# Shaping a nanobody against ribonuclease VapC

The target is ribonuclease VapC from Archaea: MKGKESKLLDSSAWLSYFFGESKKIQAMVESEQLLYTSVISLFEIKRKFLREGIKDGSAALEFIKERSIVVELDEKIAEKAAAISVQKKLHAIDALIYATAIDSNAVLITGDRDFEGIDHAVVIK

The starting nanobody, numbered sequentially along its chain: EVQLVESGGGLVQPGGSLRLSCAASGRTRYLFEMAWFRQAPGQEREFVAGIDVYDGDTLYADSVRGRFTNSRDNSKNTLYLQMNSLRAEDTAVYYCAATRLIRKGLVTDESEYQYWGQGTLVTVSS

In silico complex, binder last:
């Protein structure tokens, strides 16, 4: 039912929350669960908001930063992501986000089907 | 969790005024729009007035434009509806509503709002 495990939401998960596309993700965000966000996801989300002309985009990014712990990209994560990208055949950005989740001891929550069948990742549609 | 509590309803004569308040509490930082809806006896609930929480843009139903004014205080936790020149057809239960959803502009469909108050009754009668 309600877990105490920490979770890392990628950009697709956050966007699903803001656009009202998943009750499961809504429940996670509105709970007391510890959430992480990769700094890369802030880039992806802001880029999407800019492309689509979303006027409240800055407020949404501030909410992500308040609601979750933003994890920066360091050398450790970058090198781990390179290995993961080759081993799991993930695109560069996906591998960086996954490596961030692993480094944070968090389950990756994503709407991206590229993560289907990958350990420590939950694909939510 | 977000809680919305309306107040300020009552009995008023035609042509009179009332001011409704909606106090928002809880996790209000993820709200992007707040609105007033109303439901008259035997009618479907209808949009009255909406406001963007961050830039203050407002939208009014045609039936109330020029007579009702949305506003909020500097804390952005309390929404007010100033109702002037009240008419019998303004008799309704007034609901405060809020949404966490991001759209390109203000929305008027009640299905877009996730958080609702209990309502406050406004009766306009001579």
């Amino acid at each position: 039912m309600k877990g105490k495990e920490s979770k890392l939401l990628d950009s697709s998960a956050w966007l699903s929350y803001f656009f009202g596309e998943s009750k499961k993700i809504q429940a996670m965000v509105e709970s007391e669960q510890l959430l992480y966000t990769s700094v890369i996801s802030l880039f992806e989300i802001k880029r999407k908001f800019l492309r689509e002309g979303i006027k409240d985009g800055s407020a949404a990014l501030e909410f992500i930063k308040e609601r979750s712990i933003v994890v920066e990209l360091d050398e450790k994560i970058a090198e781990k992501a390179a290995a993961i990208s080759v081993q799991k055949k993930l695109h560069a950005i996906d591998a960086l986000i996954y490596a961030t989740a692993i480094d944070s001891n968090a389950v990756l929550i994503t709407g991206d089907r590229d993560f289907e069948g990958i350990d420590h990742a939950v694909v939510i549609k | 969790e977000v809680q919305l509590v309306e107040s300020g309803g009552g009995l008023v004569q035609p042509g009179g005024s009332l001011r409704l308040s909606c106090a928002a509490s809880g996790r209000t930082r993820y709200l992007f729009e707040m609105a007033w809806f109303r439901q008259a006896p035997g009618q479907e609930r209808e949009f009255v007035a909406g406001i963007d929480v961050y830039d203050g843009d407002t939208l009014y139903a045609d039936s109330v434009r020029g007579r009702f004014t949305n506003s909020r205080d500097n804390s952005k936790n309390t929404l007010y509806l100033q109702m002037n020149s009240l008419r019998a057809e303004d008799t309704a239960v007034y609901y405060c509503a809020a949404t966490r959803l991001i759209r390109k502009g203000l929305v008027t469909d009640e299905s877009e709002y996730q958080y609702w108050g209990q309502g406050t009754l406004v009766t306009v009668s001579s």

Every structure and binding effect described here is predicted by computation, not measured.

## CDR1 and CDR3 against the target's helices

The first variant combines F32Y and R100I. In CDR1, the binder's Phe32 rests on target Asp56, Ala59 and Ala60. In CDR3, its Arg100 lies against target Tyr17 and Gln26, hydrogen-bonds to Gln26 and the Tyr17 backbone, and forms a salt bridge with target Glu30.

In the prediction, the pair seems to hurt binding badly, and the starting sequence remains the working design. No reliable complex emerges. Isoleucine cannot reproduce arginine's polar contacts, which is a plausible cause, but the tyrosine may share the blame.

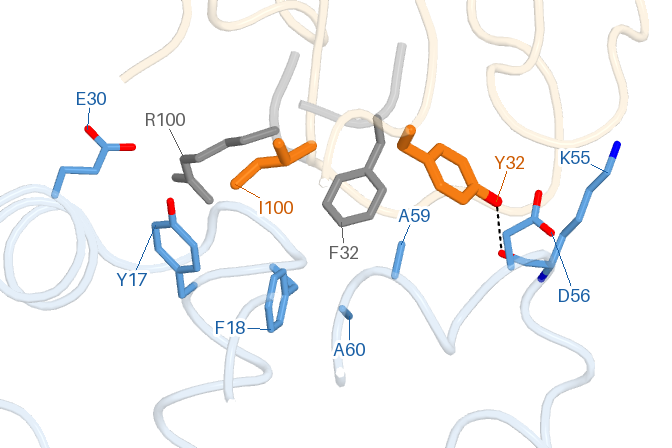
R100I and F32Y near target Tyr17, Glu30, Asp56, Ala59 and Ala60, with old side chains gray, new ones orange and target residues blue. These views use one predicted model apiece and draw its polar contacts as dashes; the text follows the consensus of the predictions, so the two can differ.

The next change, F32W, enlarges the ring that sits on target Asp56, Ala59 and Ala60. Predicted affinity increases, and this variant becomes the working design. Trp32 keeps those contacts and also reaches target Phe18, while binder Arg27 gains a hydrogen bond to the backbone of target Glu30. The small alanines probably leave room for the broad indole to cover more nonpolar surface.

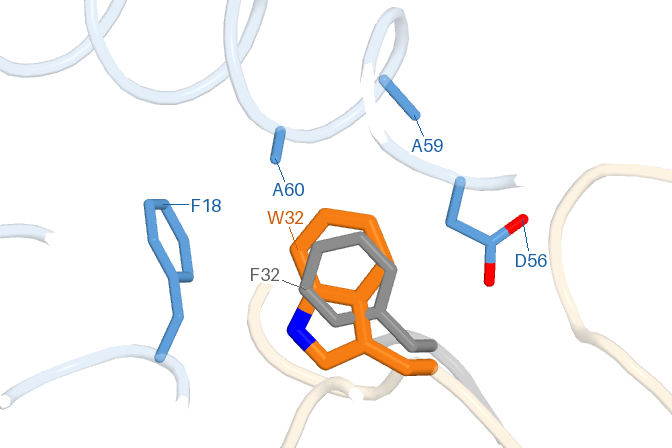
F32W beside target Phe18, Asp56, Ala59 and Ala60.

Y115F removes the hydroxyl from a CDR3 tyrosine that only grazes target Gln26 in the working design. With it installed, the nanobody is expected to be an inferior binder, so Tyr115 stays.

The phenylalanine leans on target Glu30, and contacts shift elsewhere. Binder Arg27 and Tyr30 gain packing around target Phe63, but Tyr30 leaves target Glu30, binder Asp57 loses its salt bridge to target Lys55, and binder Arg100 loses its bond to the target backbone. The hydroxyl may help settle the overall pose.

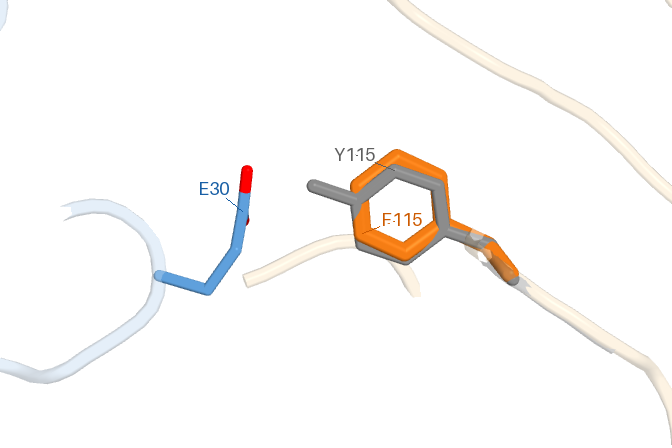
Y115F beside target Glu30, with the old binder laid onto the new pose.

Y30G and K104L come together. Binder Tyr30 lies against target Glu30 and Phe63, while binder Lys104 brushes the target loop from Glu52 to Lys55. Computationally, this variant binds far less favorably than the working design and is dropped. It cannot be placed on the target with confidence. Glycine removes a packing ring and may loosen CDR1, though its effect cannot be separated from the leucine's.

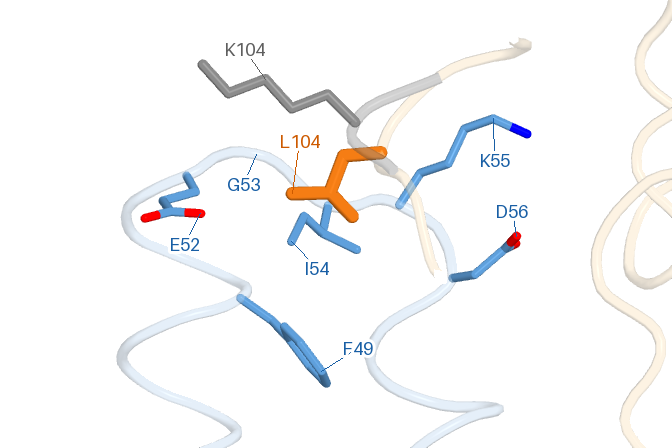
K104L near target Phe49 and Glu52 through Asp56, with the variant laid onto the earlier design's pose.

## Basic side chains in CDR3 and CDR1

R103I replaces a CDR3 arginine that hydrogen-bonds to the backbone of target Phe19. The change seems to weaken modelled binding and is not kept. Ile103 finds no steady partner. Other contacts rearrange, with binder Arg27 gaining a salt bridge while binder Arg29 and Asp55 lose theirs. A hydrocarbon side chain cannot donate a hydrogen bond, which likely costs CDR3 a tether.

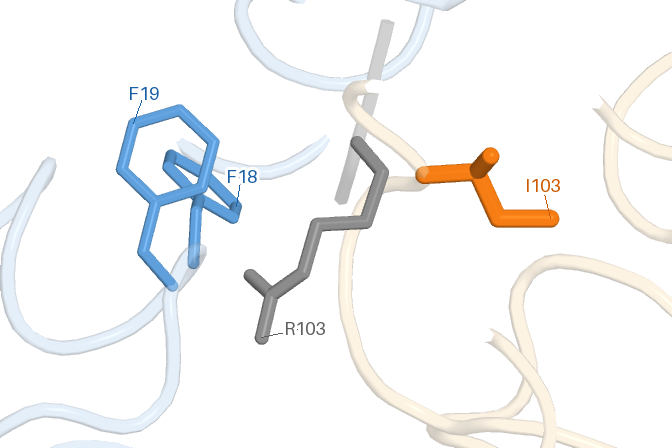
R103I beside target Phe18 and Phe19.

Further along CDR3, K104A is paired with G105Y. Binder Lys104 skims target Glu52 through Lys55, and binder Gly105 has no stable contact. Computed affinity decreases relative to the working design, and neither change is retained. Ala104 skims the same stretch, and Tyr105 does not engage the target. The contacts do not explain the loss, although the loop may need glycine's flexibility or lysine's charge.

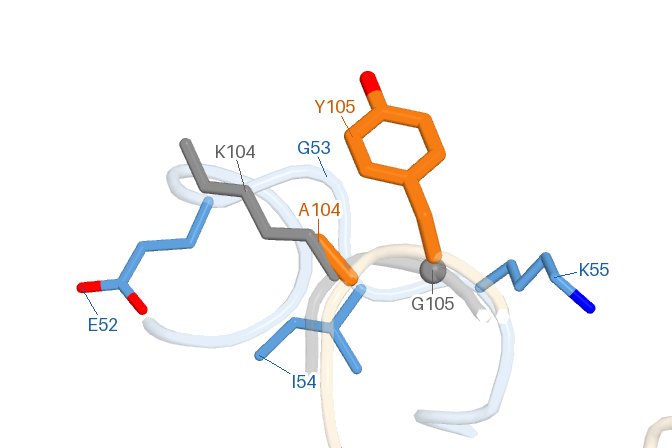
K104A and G105Y with target Glu52, Gly53, Ile54 and Lys55.

In CDR1, R29W replaces an arginine that rests on target Phe63 and forms a salt bridge with target Glu66. With tryptophan here, the nanobody is predicted to be a far poorer binder, and the change is discarded. No dependable pose is found. The salt bridge is necessarily gone, but the greater problem may be fitting a rigid, bulky ring where a flexible chain lay.

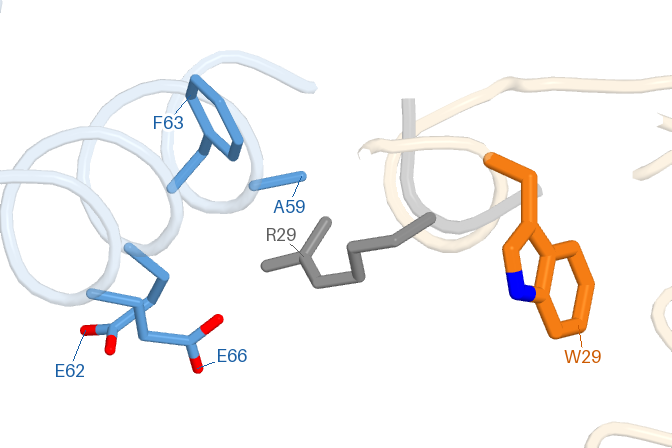
R29W near target Ala59, Glu62, Phe63 and Glu66.

## CDR2 beside target Lys55 and Ala59

Y54W enlarges the CDR2 ring that contacts target Ala59. In the calculation, the variant binds unfavorably compared with the working design and is set aside. Trp54 still contacts only Ala59, so the extra bulk buys no new partner. The contacts give no clear reason for the decline.

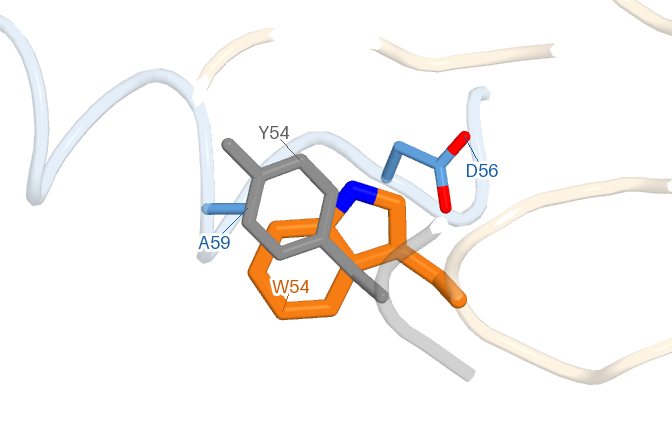
Y54W beside target Asp56 and Ala59.

Next door, D55G removes an aspartate that forms a salt bridge with target Lys55 but also sits near the like charge of target Asp56. This appears to hurt predicted binding, and the working design stands. Gly55 makes only glancing contact with Asp56, although binder Ile102 gains packing on target Phe19. Any relief from repulsion is probably outweighed by a looser loop with no side chain here to meet the target's lysine.

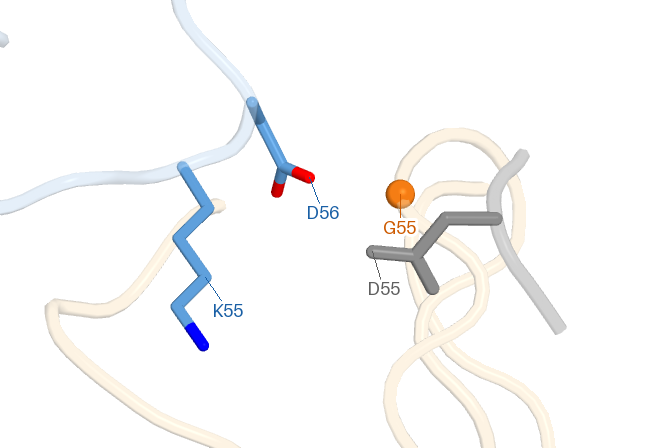
D55G beside target Lys55 and Asp56.

## CDR3 along target Phe18 and Phe19

I102H alters a binder residue that nestles against target Phe18 and shares a backbone-to-backbone hydrogen bond with it. Predicted affinity falls sharply, so Ile102 is retained. The variant has no trustworthy bound structure. Histidine has the same backbone groups, which suggests that the trouble is its flat, polar ring in a site suited to a branched hydrocarbon.

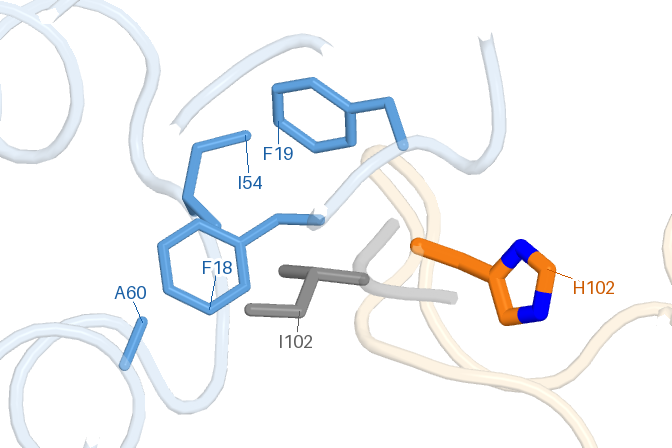
I102H among target Phe18, Phe19, Ile54 and Ala60.

L101V shortens a binder leucine that lightly touches target Tyr17 through Gly20. With valine installed, the nanobody is expected to be a roughly equivalent binder, and the working design keeps Leu101. Val101 does settle against target Phe19, a reminder that a new contact need not bring a net gain.

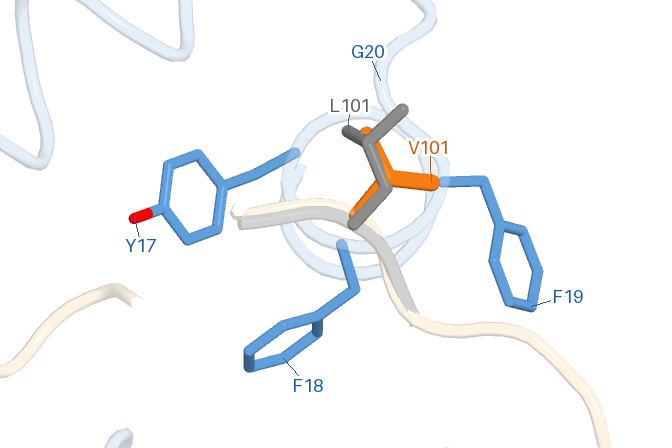
L101V alongside target Tyr17, Phe18, Phe19 and Gly20.

## CDR2 and the target's Lys55–Asp56 pair

Y54K and D55L change CDR2 together. Binder Tyr54 touches target Ala59, while binder Asp55 pairs with target Lys55 close to target Asp56. Computationally, the variant binds more favorably than the working design and takes its place.

Lys54 keeps the Ala59 contact, and Leu55 now lies against target Lys55. The salt bridges to that lysine from binder positions 52 and 55 both disappear. A lysine offers a hydrocarbon stem as well as a charged tip, and leucine can use the stem without repelling target Asp56. The binder's new positive charge may also suit that aspartate, so neither change can claim the gain alone.

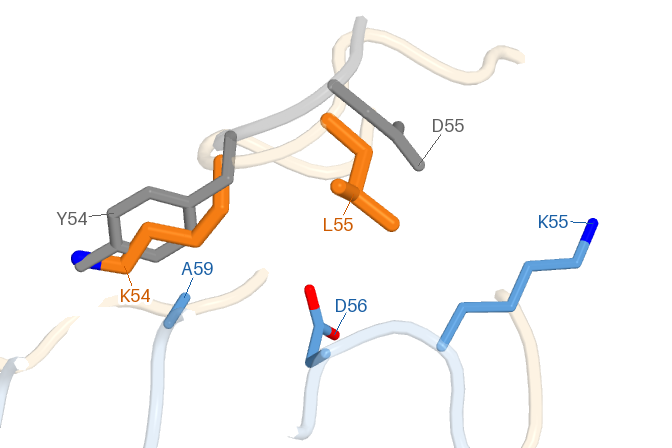
D55L and Y54K with target Lys55, Asp56 and Ala59.

L55I then reshapes the side chain resting on target Lys55. It seems to help modelled binding and joins the working design. Ile55 holds the same partner, and over in CDR3, binder Ile102 gains contact with target Phe49. Leucine and isoleucine are isomers, so the benefit probably comes from shape: branching nearer the backbone may seat the nanobody a little differently.

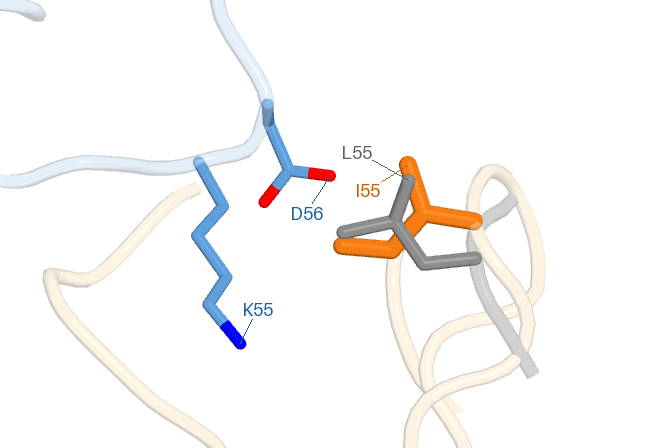
L55I beside target Lys55 and Asp56.

## Charged positions across the binding loops

R29S and E33Q remove opposite charges from CDR1. By now, binder Arg29 only brushes target Phe63 and Arg67, and binder Glu33 has no steady contact. Predicted affinity rises, and both changes enter the working design.

Ser29 grazes target Phe63, and Gln33 has no lasting partner. The new contacts belong to binder Arg100, which regains its starting packing on target Tyr17 and its salt bridge with target Glu30. Less repulsion near target Arg67 or Asp56 might allow this, but the effect looks indirect and cannot be assigned to either change.

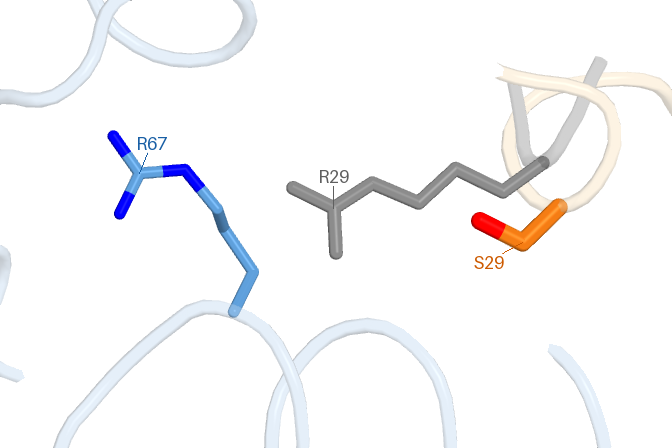
R29S near target Arg67.

D52Y replaces a CDR2 aspartate lying close to the like charge of target Asp56. With this change, the nanobody is predicted to bind about as well as before, and Asp52 stays. Tyr52 rests on target Lys55 and Asp56, while binder Ile102 trades target Phe49 for Asp56. The local gain and the shift in CDR3 may cancel out.

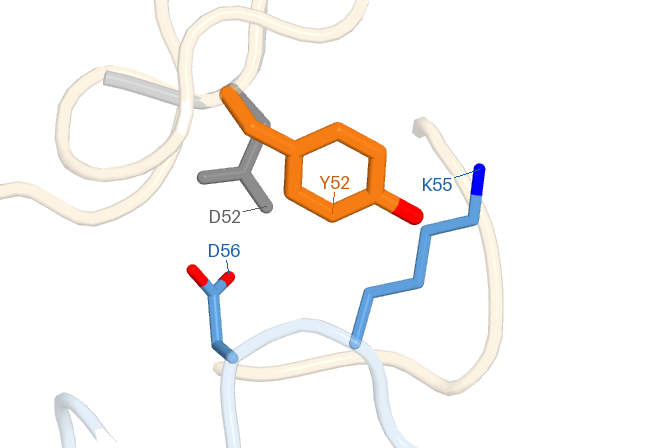
D52Y beside target Lys55 and Asp56.

R100Q puts a neutral amide in place of the binder arginine that engages target Tyr17, Gln26 and Glu30. The computed binding is far less favorable than the working design's, and the change is rejected. Gln100 preserves the packing and backbone hydrogen bond at Tyr17, but loses Gln26 and the Glu30 salt bridge; binder Ile102 picks up target Asp56. Made alone, this change suggests that arginine's reach and charge matter more than polarity as such.

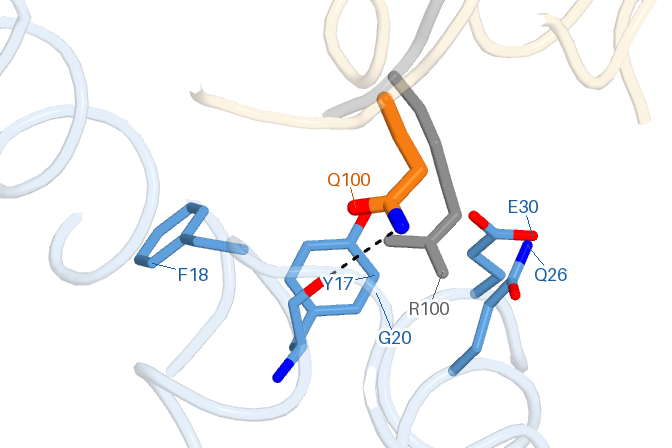
R100Q with target Tyr17, Phe18, Gly20, Gln26 and Glu30.

R103T places a small polar residue where the binder's arginine hydrogen-bonds to the backbone of target Phe19. It seems to hurt predicted binding, so Arg103 remains. Thr103 loses that bond and only skims target Ile54 and Asp56, while binder Ile102 gains contact with the same aspartate. Threonine can donate a hydrogen bond and isoleucine cannot, yet both fall short, so the position probably needs a donor on a long side chain.

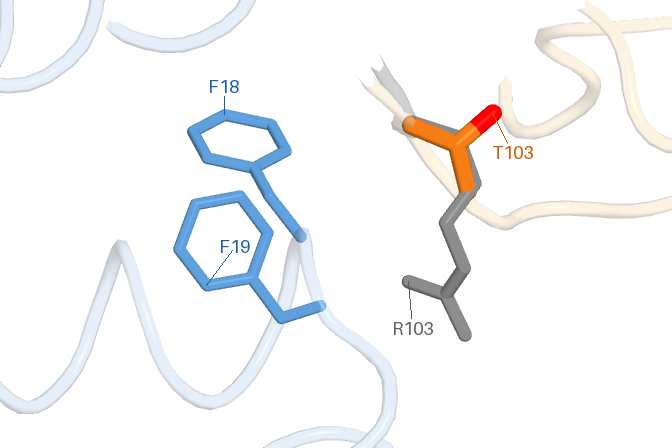
R103T beside target Phe18 and Phe19.

## What VapC wants from a binder

The best design carries R29S, F32W, E33Q, Y54K and D55I, has a confidently modelled interface, and is predicted to bind far better than the start.

Its sequence is: EVQLVESGGGLVQPGGSLRLSCAASGRTSYLWQMAWFRQAPGQEREFVAGIDVKIGDTLYADSVRGRFTNSRDNSKNTLYLQMNSLRAEDTAVYYCAATRLIRKGLVTDESEYQYWGQGTLVTVSS

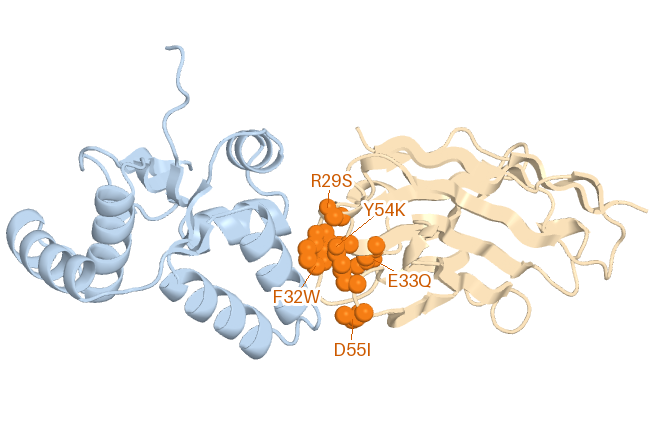
The whole final complex, with the target pale blue, the binder pale orange and side chains that differ from the start as orange spheres.

The predictions favor a CDR3 anchored around target Tyr17 to Phe19. Binder position 100 calls for arginine, which also reaches target Gln26 and Glu30. Position 102 suits a branched hydrophobic residue against target Phe18 and Phe49, and position 103 a long donor for the target's Phe19 backbone.

In CDR1, they favor tryptophan at 32, spanning target Phe18, Asp56, Ala59, Ala60 and Phe63, with binder Tyr30 retained nearby and neutral polar residues, tested only as a pair, at 29 and 33. In CDR2, they favor isoleucine at 55 against target Lys55, accompanied by lysine at 54, while binder Asp57 supplies the salt bridge to the target's lysine.

The predictions argue against shortening the binder's arginines at 100 and 103, placing histidine at 102 or glycine at 55, and removing the Tyr115 hydroxyl. They also discourage adding bulk for its own sake: tryptophan is disfavored at 29 and 54, and favored at 32, where it reaches additional nonpolar surface on the target.